Swaps in a nanobody against TsaE

The target was the tRNA threonylcarbamoyladenosine biosynthesis protein TsaE, from Bacteria candidate phyla.

Target sequence: MIPDFTMKRKTKNARETKALAKQILKNHPKHKIWLLYGDLGAGKTTFVKGLGRALGLRESQIKSPTFTFVVEFEPLIHYDLYRLDALDDLTLELLNEHLATGKRVVIEWPEKIERHLTLPHLKIRFSHEGGDQRSIEIS

Starting nanobody, numbered sequentially along the chain: QVQLQESGGGLVQPGGSLRLSCAASGSIADFFYTGWYRQPPGKQREWVATIFGNGHMFYADSVKGRFAISRDNAKNTVYLQMNDLKPEDTAVYYCNAFGISSSSWGQGTQVTVSS

Every structure and binding effect described here was predicted by computation, and none was measured.

1. The first step made two swaps in the nanobody's CDR2, T50I and F52Q. The starting design, which served as the parent, had no reliable placement on TsaE, so what T50 and F52 touched was unknown. Predicted binding was weaker. The variant could not be placed either, leaving no contacts to explain the result, and both swaps were dropped.

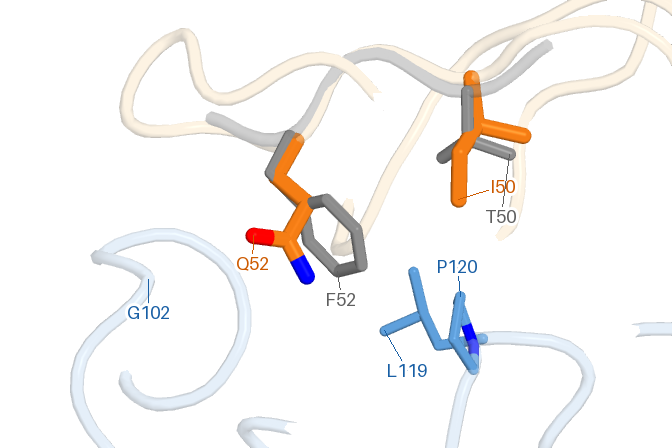
T50I and F52Q near target G102, L119 and P120, with the old binder laid onto the new pose; old side chains are gray, new ones orange and target residues blue. Throughout, dashed lines are the polar contacts of just the one model drawn; a bond that most other predictions lack is treated as absent in the text.

2. Next came Y33K in CDR1 and N54S in CDR2, exchanging an aromatic ring for a positive charge and an amide for a small hydroxyl. Neither old residue had known partners. The pair underperformed the parent in silico. No dependable pose emerged to suggest why, and the starting design was kept.

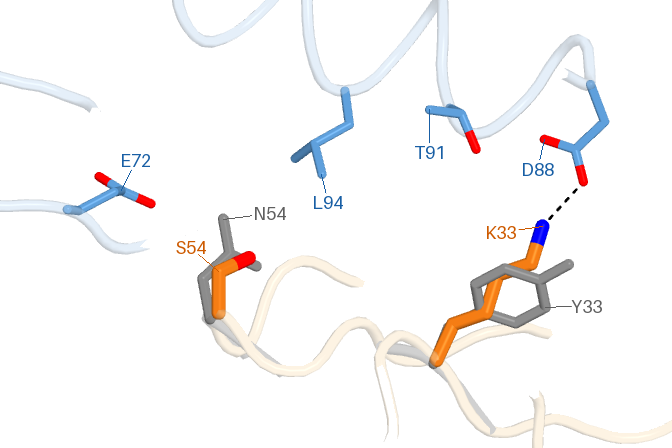
Y33K and N54S with target E72, D88, T91 and L94, the old binder overlaid on the new pose.

3. N54S appeared again, now with F58V, which put a small branched side chain in place of a CDR2 ring whose contacts were unknown. Predicted affinity decreased. The complex remained too uncertain to interpret, and the parent stayed the same.

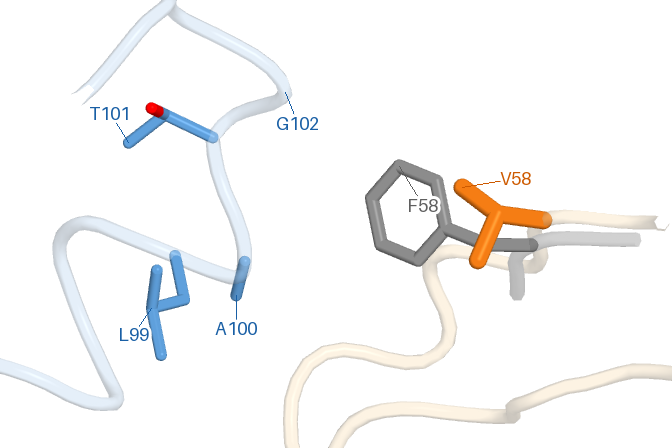
F58V beside target L99, A100, T101 and G102.

4. In CDR1, F32Y and Y33F in effect moved a hydroxyl from one ring to its neighbor, neither of which had an established place on the target. This was predicted to be harmful and was set aside. Without a trustworthy pose, the cause stayed open.

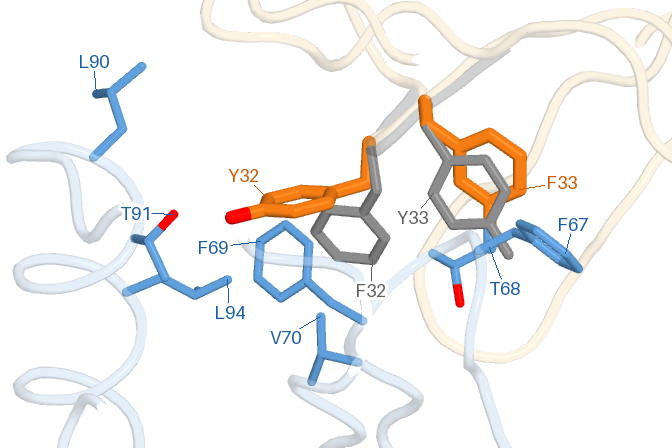
F32Y and Y33F with target F67, T68, F69, V70 and L94, the old binder overlaid on the new pose.

5. F52W enlarged a ring in CDR2, while I100L shifted the branch point of a hydrophobic side chain in CDR3. The partners of both old residues were unknown. The variant underperformed in silico, again with no clear binding mode to explain it, so the starting design remained the parent.

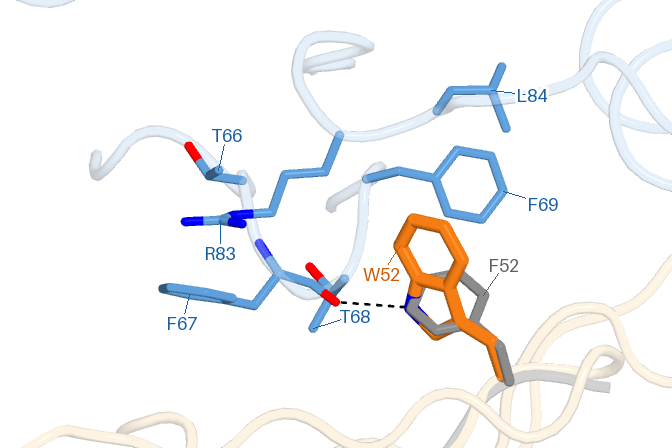
F52W with target T66, F67, F69, R83 and L84, the old binder overlaid on the new pose.

6. Two CDR3 swaps followed, F98L and S103N, at positions with no assigned contacts. Predicted binding was far stronger, and this design became the parent. The nanobody now had a well-defined pose, in which its L98 rested against target H116 and its N103 grazed target R115 and T118. Leucine may have fitted beside the histidine more easily than a bulky, rigid phenylalanine, but the swaps arrived together and neither could be credited alone.

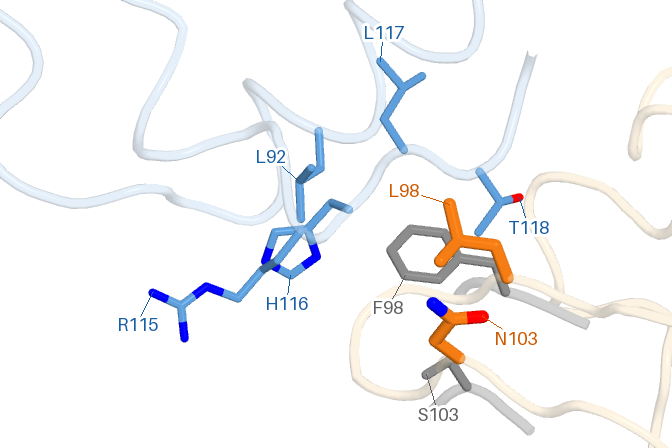
F98L and S103N among target L92, R115, H116, L117 and T118.

7. This step combined Y33F with F58A. In the parent, Y33 hydrogen-bonded to the backbone and side chain of target T118 and leaned on target L119, while F58 lay against target A100 and G102. Predicted affinity decreased sharply, and the parent was retained. The variant no longer had a reliable pose. Phenylalanine lacks the hydroxyl for those hydrogen bonds and alanine covers little surface, so the pair probably removed contacts without supplying replacements.

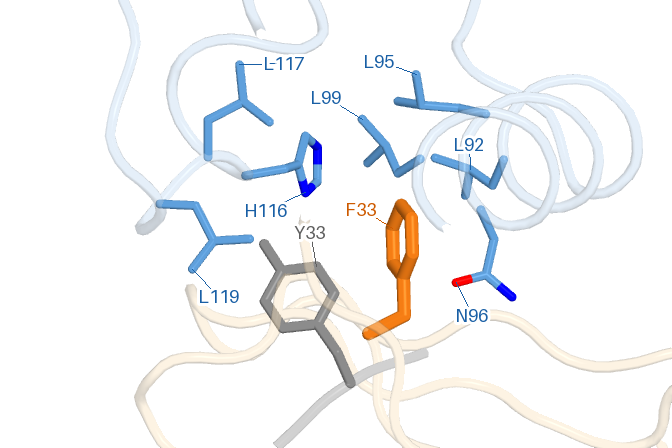
Y33F with target L92, N96, L99, H116 and L119.

8. F52Q was paired with N103Y. The parent's F52 sat on a hydrophobic patch formed by target L99, A100 and L119, whereas its N103 only brushed target R115 and T118. The variant underperformed by a wide margin in silico and was discarded. Its placement became uncertain. A polar amide would plausibly cover that patch poorly, although the bulk of tyrosine at 103 could also have mattered.

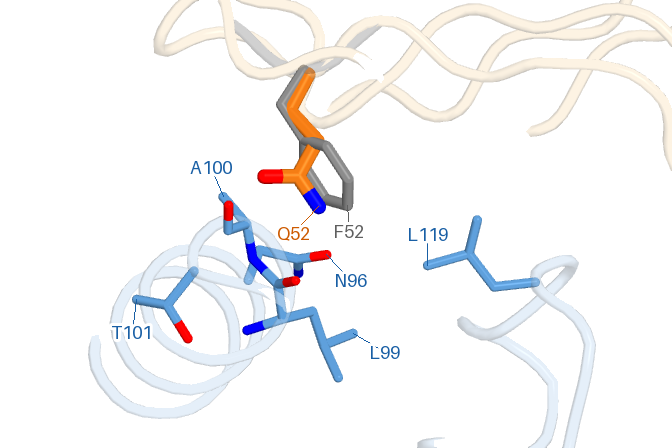
F52Q near target N96, L99, A100 and L119, the variant overlaid on the parent's pose.

9. The swaps here were F32Y and I100W. Binder F32 lay along a target helix at L92, E93 and N96, and binder I100 met target D89 and L92. The combination was predicted to be very harmful and was not kept. No new contacts could be assigned with confidence. Both swaps added bulk around target L92, so crowding was one possible cause, and the cost of burying a new hydroxyl was another.

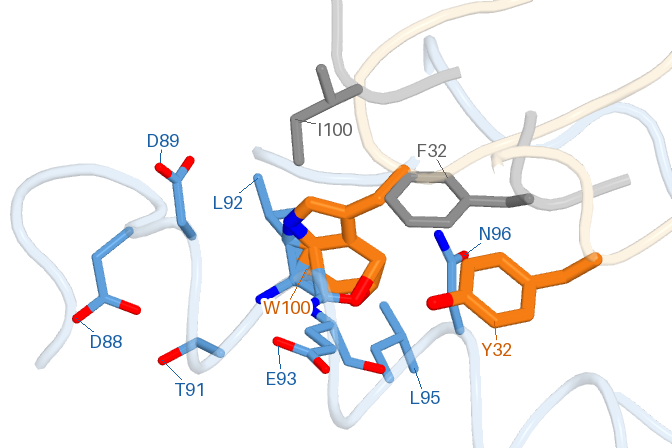
F32Y and I100W with target D88, D89, L92, E93 and N96.

10. F32T replaced the ring that contacted target L92, E93 and N96, and N54H changed a residue in only glancing contact with target A100. Predicted binding was much weaker, which left the parent in place. The variant had no settled pose. Threonine was probably too short to span that stretch of helix, though the histidine's share could not be separated out.

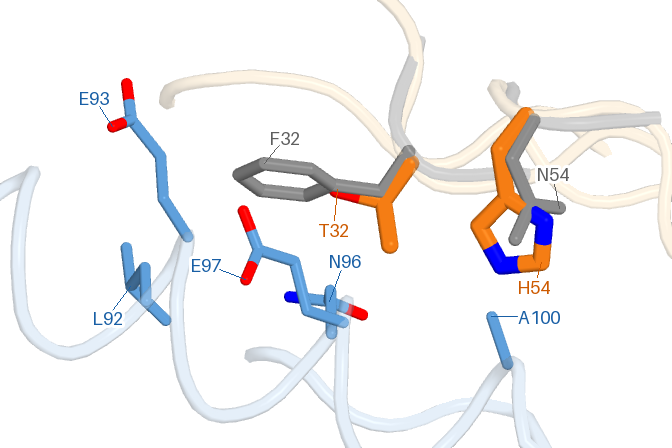
F32T and N54H near target L92, E93, N96, E97 and A100, the variant overlaid on the parent's pose.

11. Y33S and F58Q turned two aromatic residues into smaller polar ones. Y33 had engaged target T118 and L119, and F58 had covered target A100 and G102. A large decrease in predicted affinity followed, and neither swap was carried forward. The pose was again uncertain. Serine keeps a hydroxyl, but likely could not reach the partners that tyrosine had, and glutamine may have offered nothing in return.

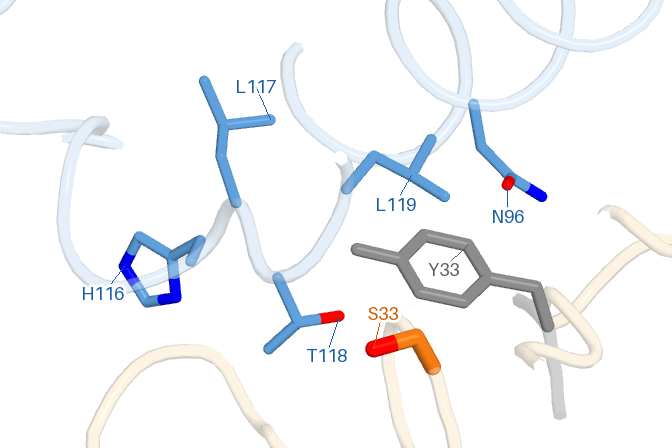
Y33S beside target N96, H116, L117, T118 and L119.

12. Within CDR2, G53R was combined with F58L. G53 had no consistent contact with the target, and F58 rested on target A100 and G102. The variant outperformed the parent in silico and took its place. The new R53 formed a salt bridge with target E93, while L58 made no persistent contact in this model. The gain plausibly came from a long, positive side chain reaching an acidic residue on the helix, though no variant isolated it. A ring at 58 appeared dispensable in this setting.

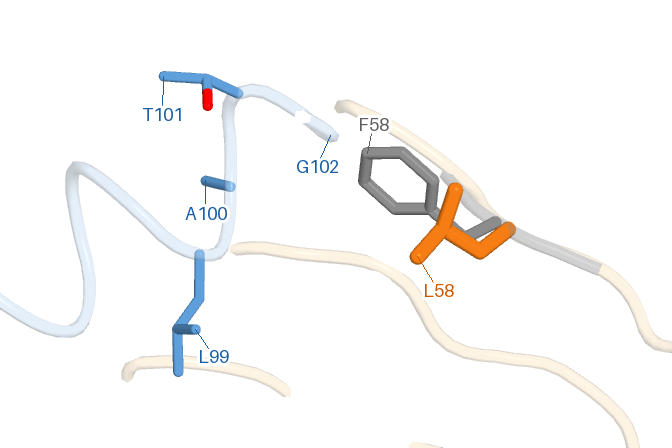
F58L beside target L99, A100, T101 and G102.

13. Y33N and N54R came next. Y33 still hydrogen-bonded to target T118 and touched target L119, while N54 just skimmed target A100. Predicted affinity increased, making this design the parent. N33 now hydrogen-bonded to target N96, and R54 formed salt bridges with target E93 and E97. The surrounding interface shifted too: binder F32 gained contact with target D89, binder W47 with target L119, and binder F52 with target N96. Meanwhile binder T50, D61 and I100 lost contact with target L119, K30 and D89, respectively. Better charge pairing along the helix may have outweighed the lost tyrosine contacts. Earlier variants that removed Y33 had shown no such compensation, although the separate contributions of N33 and R54 remained unknown.

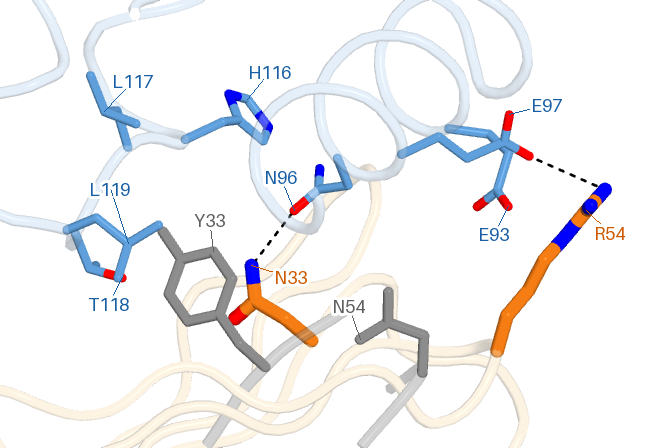
Y33N and N54R with target E93, N96, E97, T118 and L119.

14. F52S and R53S put serines at adjacent CDR2 positions. In the parent, F52 nestled against target N96, L99 and A100, and R53 lay against target E93 and paired with its charge. Predicted binding was far weaker, so the parent stood. The variant could not be placed reliably. Serine offers neither a broad nonpolar face nor a charge, so the pair probably gave up hydrophobic burial and electrostatic attraction at once.

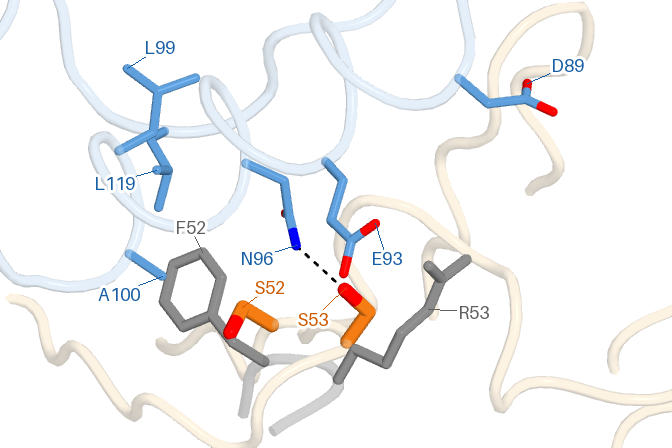
F52S and R53S with target D89, E93, N96, L99, A100 and L119.

15. F52Y added a hydroxyl to the ring on target N96, L99 and A100, and N103P replaced a residue that lightly touched target R115 and T118. This design underperformed in silico and was dropped. Y52 kept the same partners, P103 pressed against target H116 and T118, and the backbone of binder S101 gained a hydrogen bond to target H116. Those contacts did not explain the loss. A partly buried hydroxyl or proline's constraint on the loop might have carried a cost.

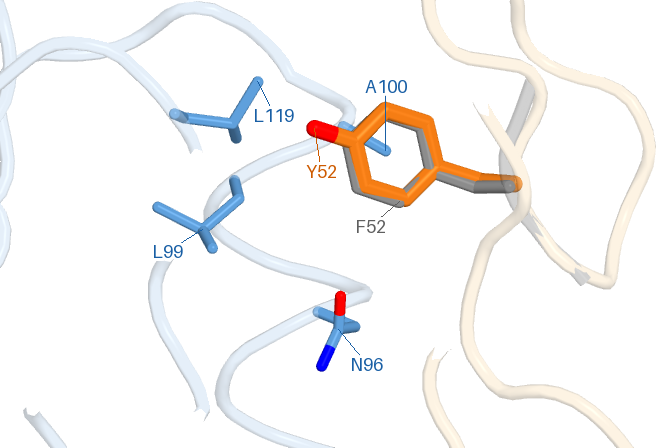
F52Y against target N96, L99, A100 and L119.

16. F52Y returned alongside L98N. The parent's F52 contacted target N96, L99 and A100, and its L98 leaned on target H116. Predicted affinity decreased steeply, and the parent was unchanged. Y52 again held its neighbors, while N98 hydrogen-bonded to target T118 instead of resting on H116. The backbone hydrogen bond to target H116 passed from binder I100 to G99, and binder Q44 picked up contact with target M1. Since this pair fared worse than F52Y with N103P, losing leucine's nonpolar contact was a likely contributor, one that a new hydrogen bond did not appear to repay.

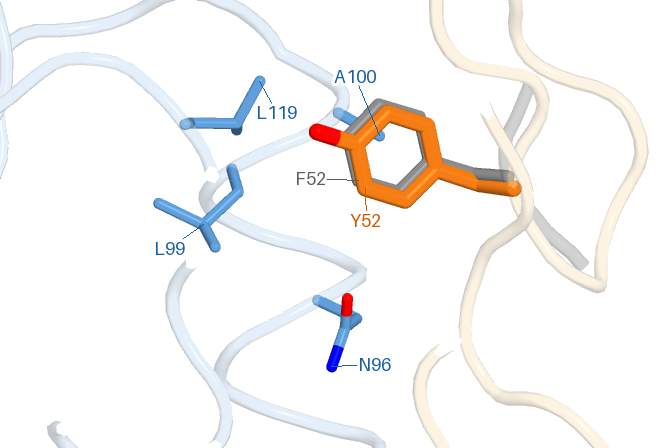
F52Y with target N96, L99, A100 and L119 around it.

17. F32Y was joined by F52G. Binder F32 stretched across target D89, L92, E93 and N96, and binder F52 covered target N96, L99 and A100. Together the swaps were predicted to be severely harmful, and both were discarded. No credible pose remained. Glycine removed the entire side chain at 52, probably leaving the patch uncovered and loosening the loop. The effect of the added hydroxyl at 32 could not be judged separately.

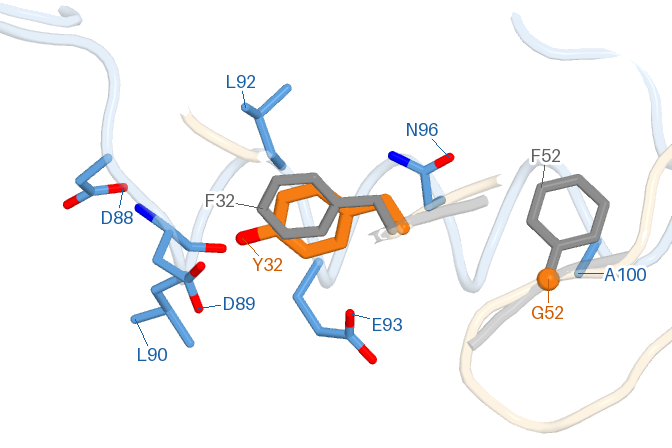
F32Y and F52G near target D89, L92, E93, N96 and A100, the variant overlaid on the parent's pose.

18. R54F and L98S replaced the arginine that bridged to target E93 and E97 and the leucine that lay on target H116. The variant greatly underperformed the parent in silico and was not adopted. F54 touched target E93 but had no charge to pair with it, and S98 scarcely reached target H116. The backbone of binder G99 gained a hydrogen bond to that histidine. The missing salt bridges, the reduced nonpolar contact, or both could have accounted for the result.

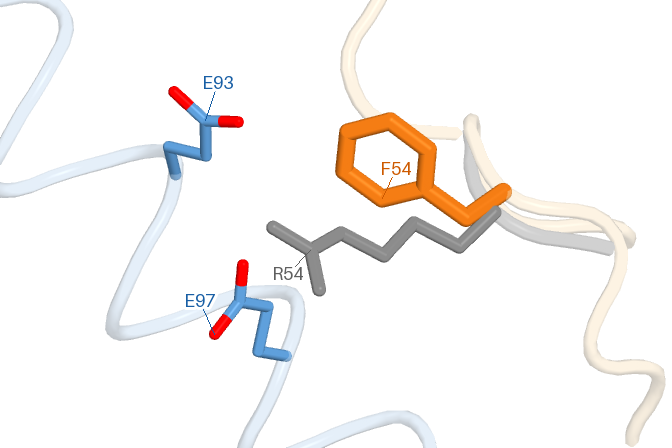
R54F beside target E93 and E97.

The best design overall was the one from step 13, with far stronger predicted binding than the start. It carried Y33N, G53R, N54R, F58L, F98L and S103N, and its interface was modelled with confidence.

Final sequence: QVQLQESGGGLVQPGGSLRLSCAASGSIADFFNTGWYRQPPGKQREWVATIFRRGHMLYADSVKGRFAISRDNAKNTVYLQMNDLKPEDTAVYYCNALGISSNSWGQGTQVTVSS

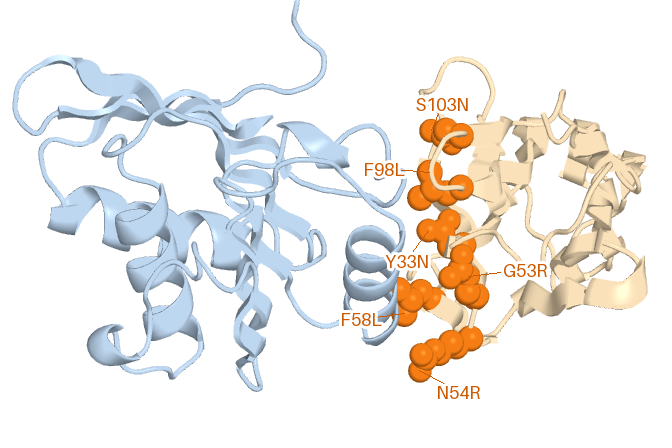
The whole final complex, with the target in pale blue, the binder in pale orange and the side chains that differ from the start as orange spheres.

The predictions favored a binder that engaged both the target's helix from D89 to A100 and its loop from R115 to P120. Along the helix, they favored phenylalanine at binder positions 32 and 52, covering the surfaces around target L92 and around target L99 and A100. They also favored long, positive side chains at 53 and 54, where arginines reached target E93 and, from 54, E97. Position 33 suited a side chain with a hydrogen-bond partner in reach, as asparagine had in target N96. At the edge, binder H56 touched target A100, and binder L58, loose when first introduced, lay against target A100 and G102 in the final model.

On the loop side, the favored CDR3 residues were medium-sized and hydrophobic. Binder L98 rested on target H116, and binder I100 met target D88 and L92 while its backbone hydrogen-bonded to that histidine. Framework aromatics, never varied here, completed the surface: binder Y37 hydrogen-bonded to target T118, and binder W47 lay against target L119 and P120.

The predictions disfavored designs with small or polar replacements at 32, 52 or 98, tyrosine at 32 or 52, tryptophan at 100, or an uncharged residue in place of either new arginine. Extra contacts alone did not ensure stronger predicted binding. Because every step changed two residues, each of these preferences was an inference from paired swaps.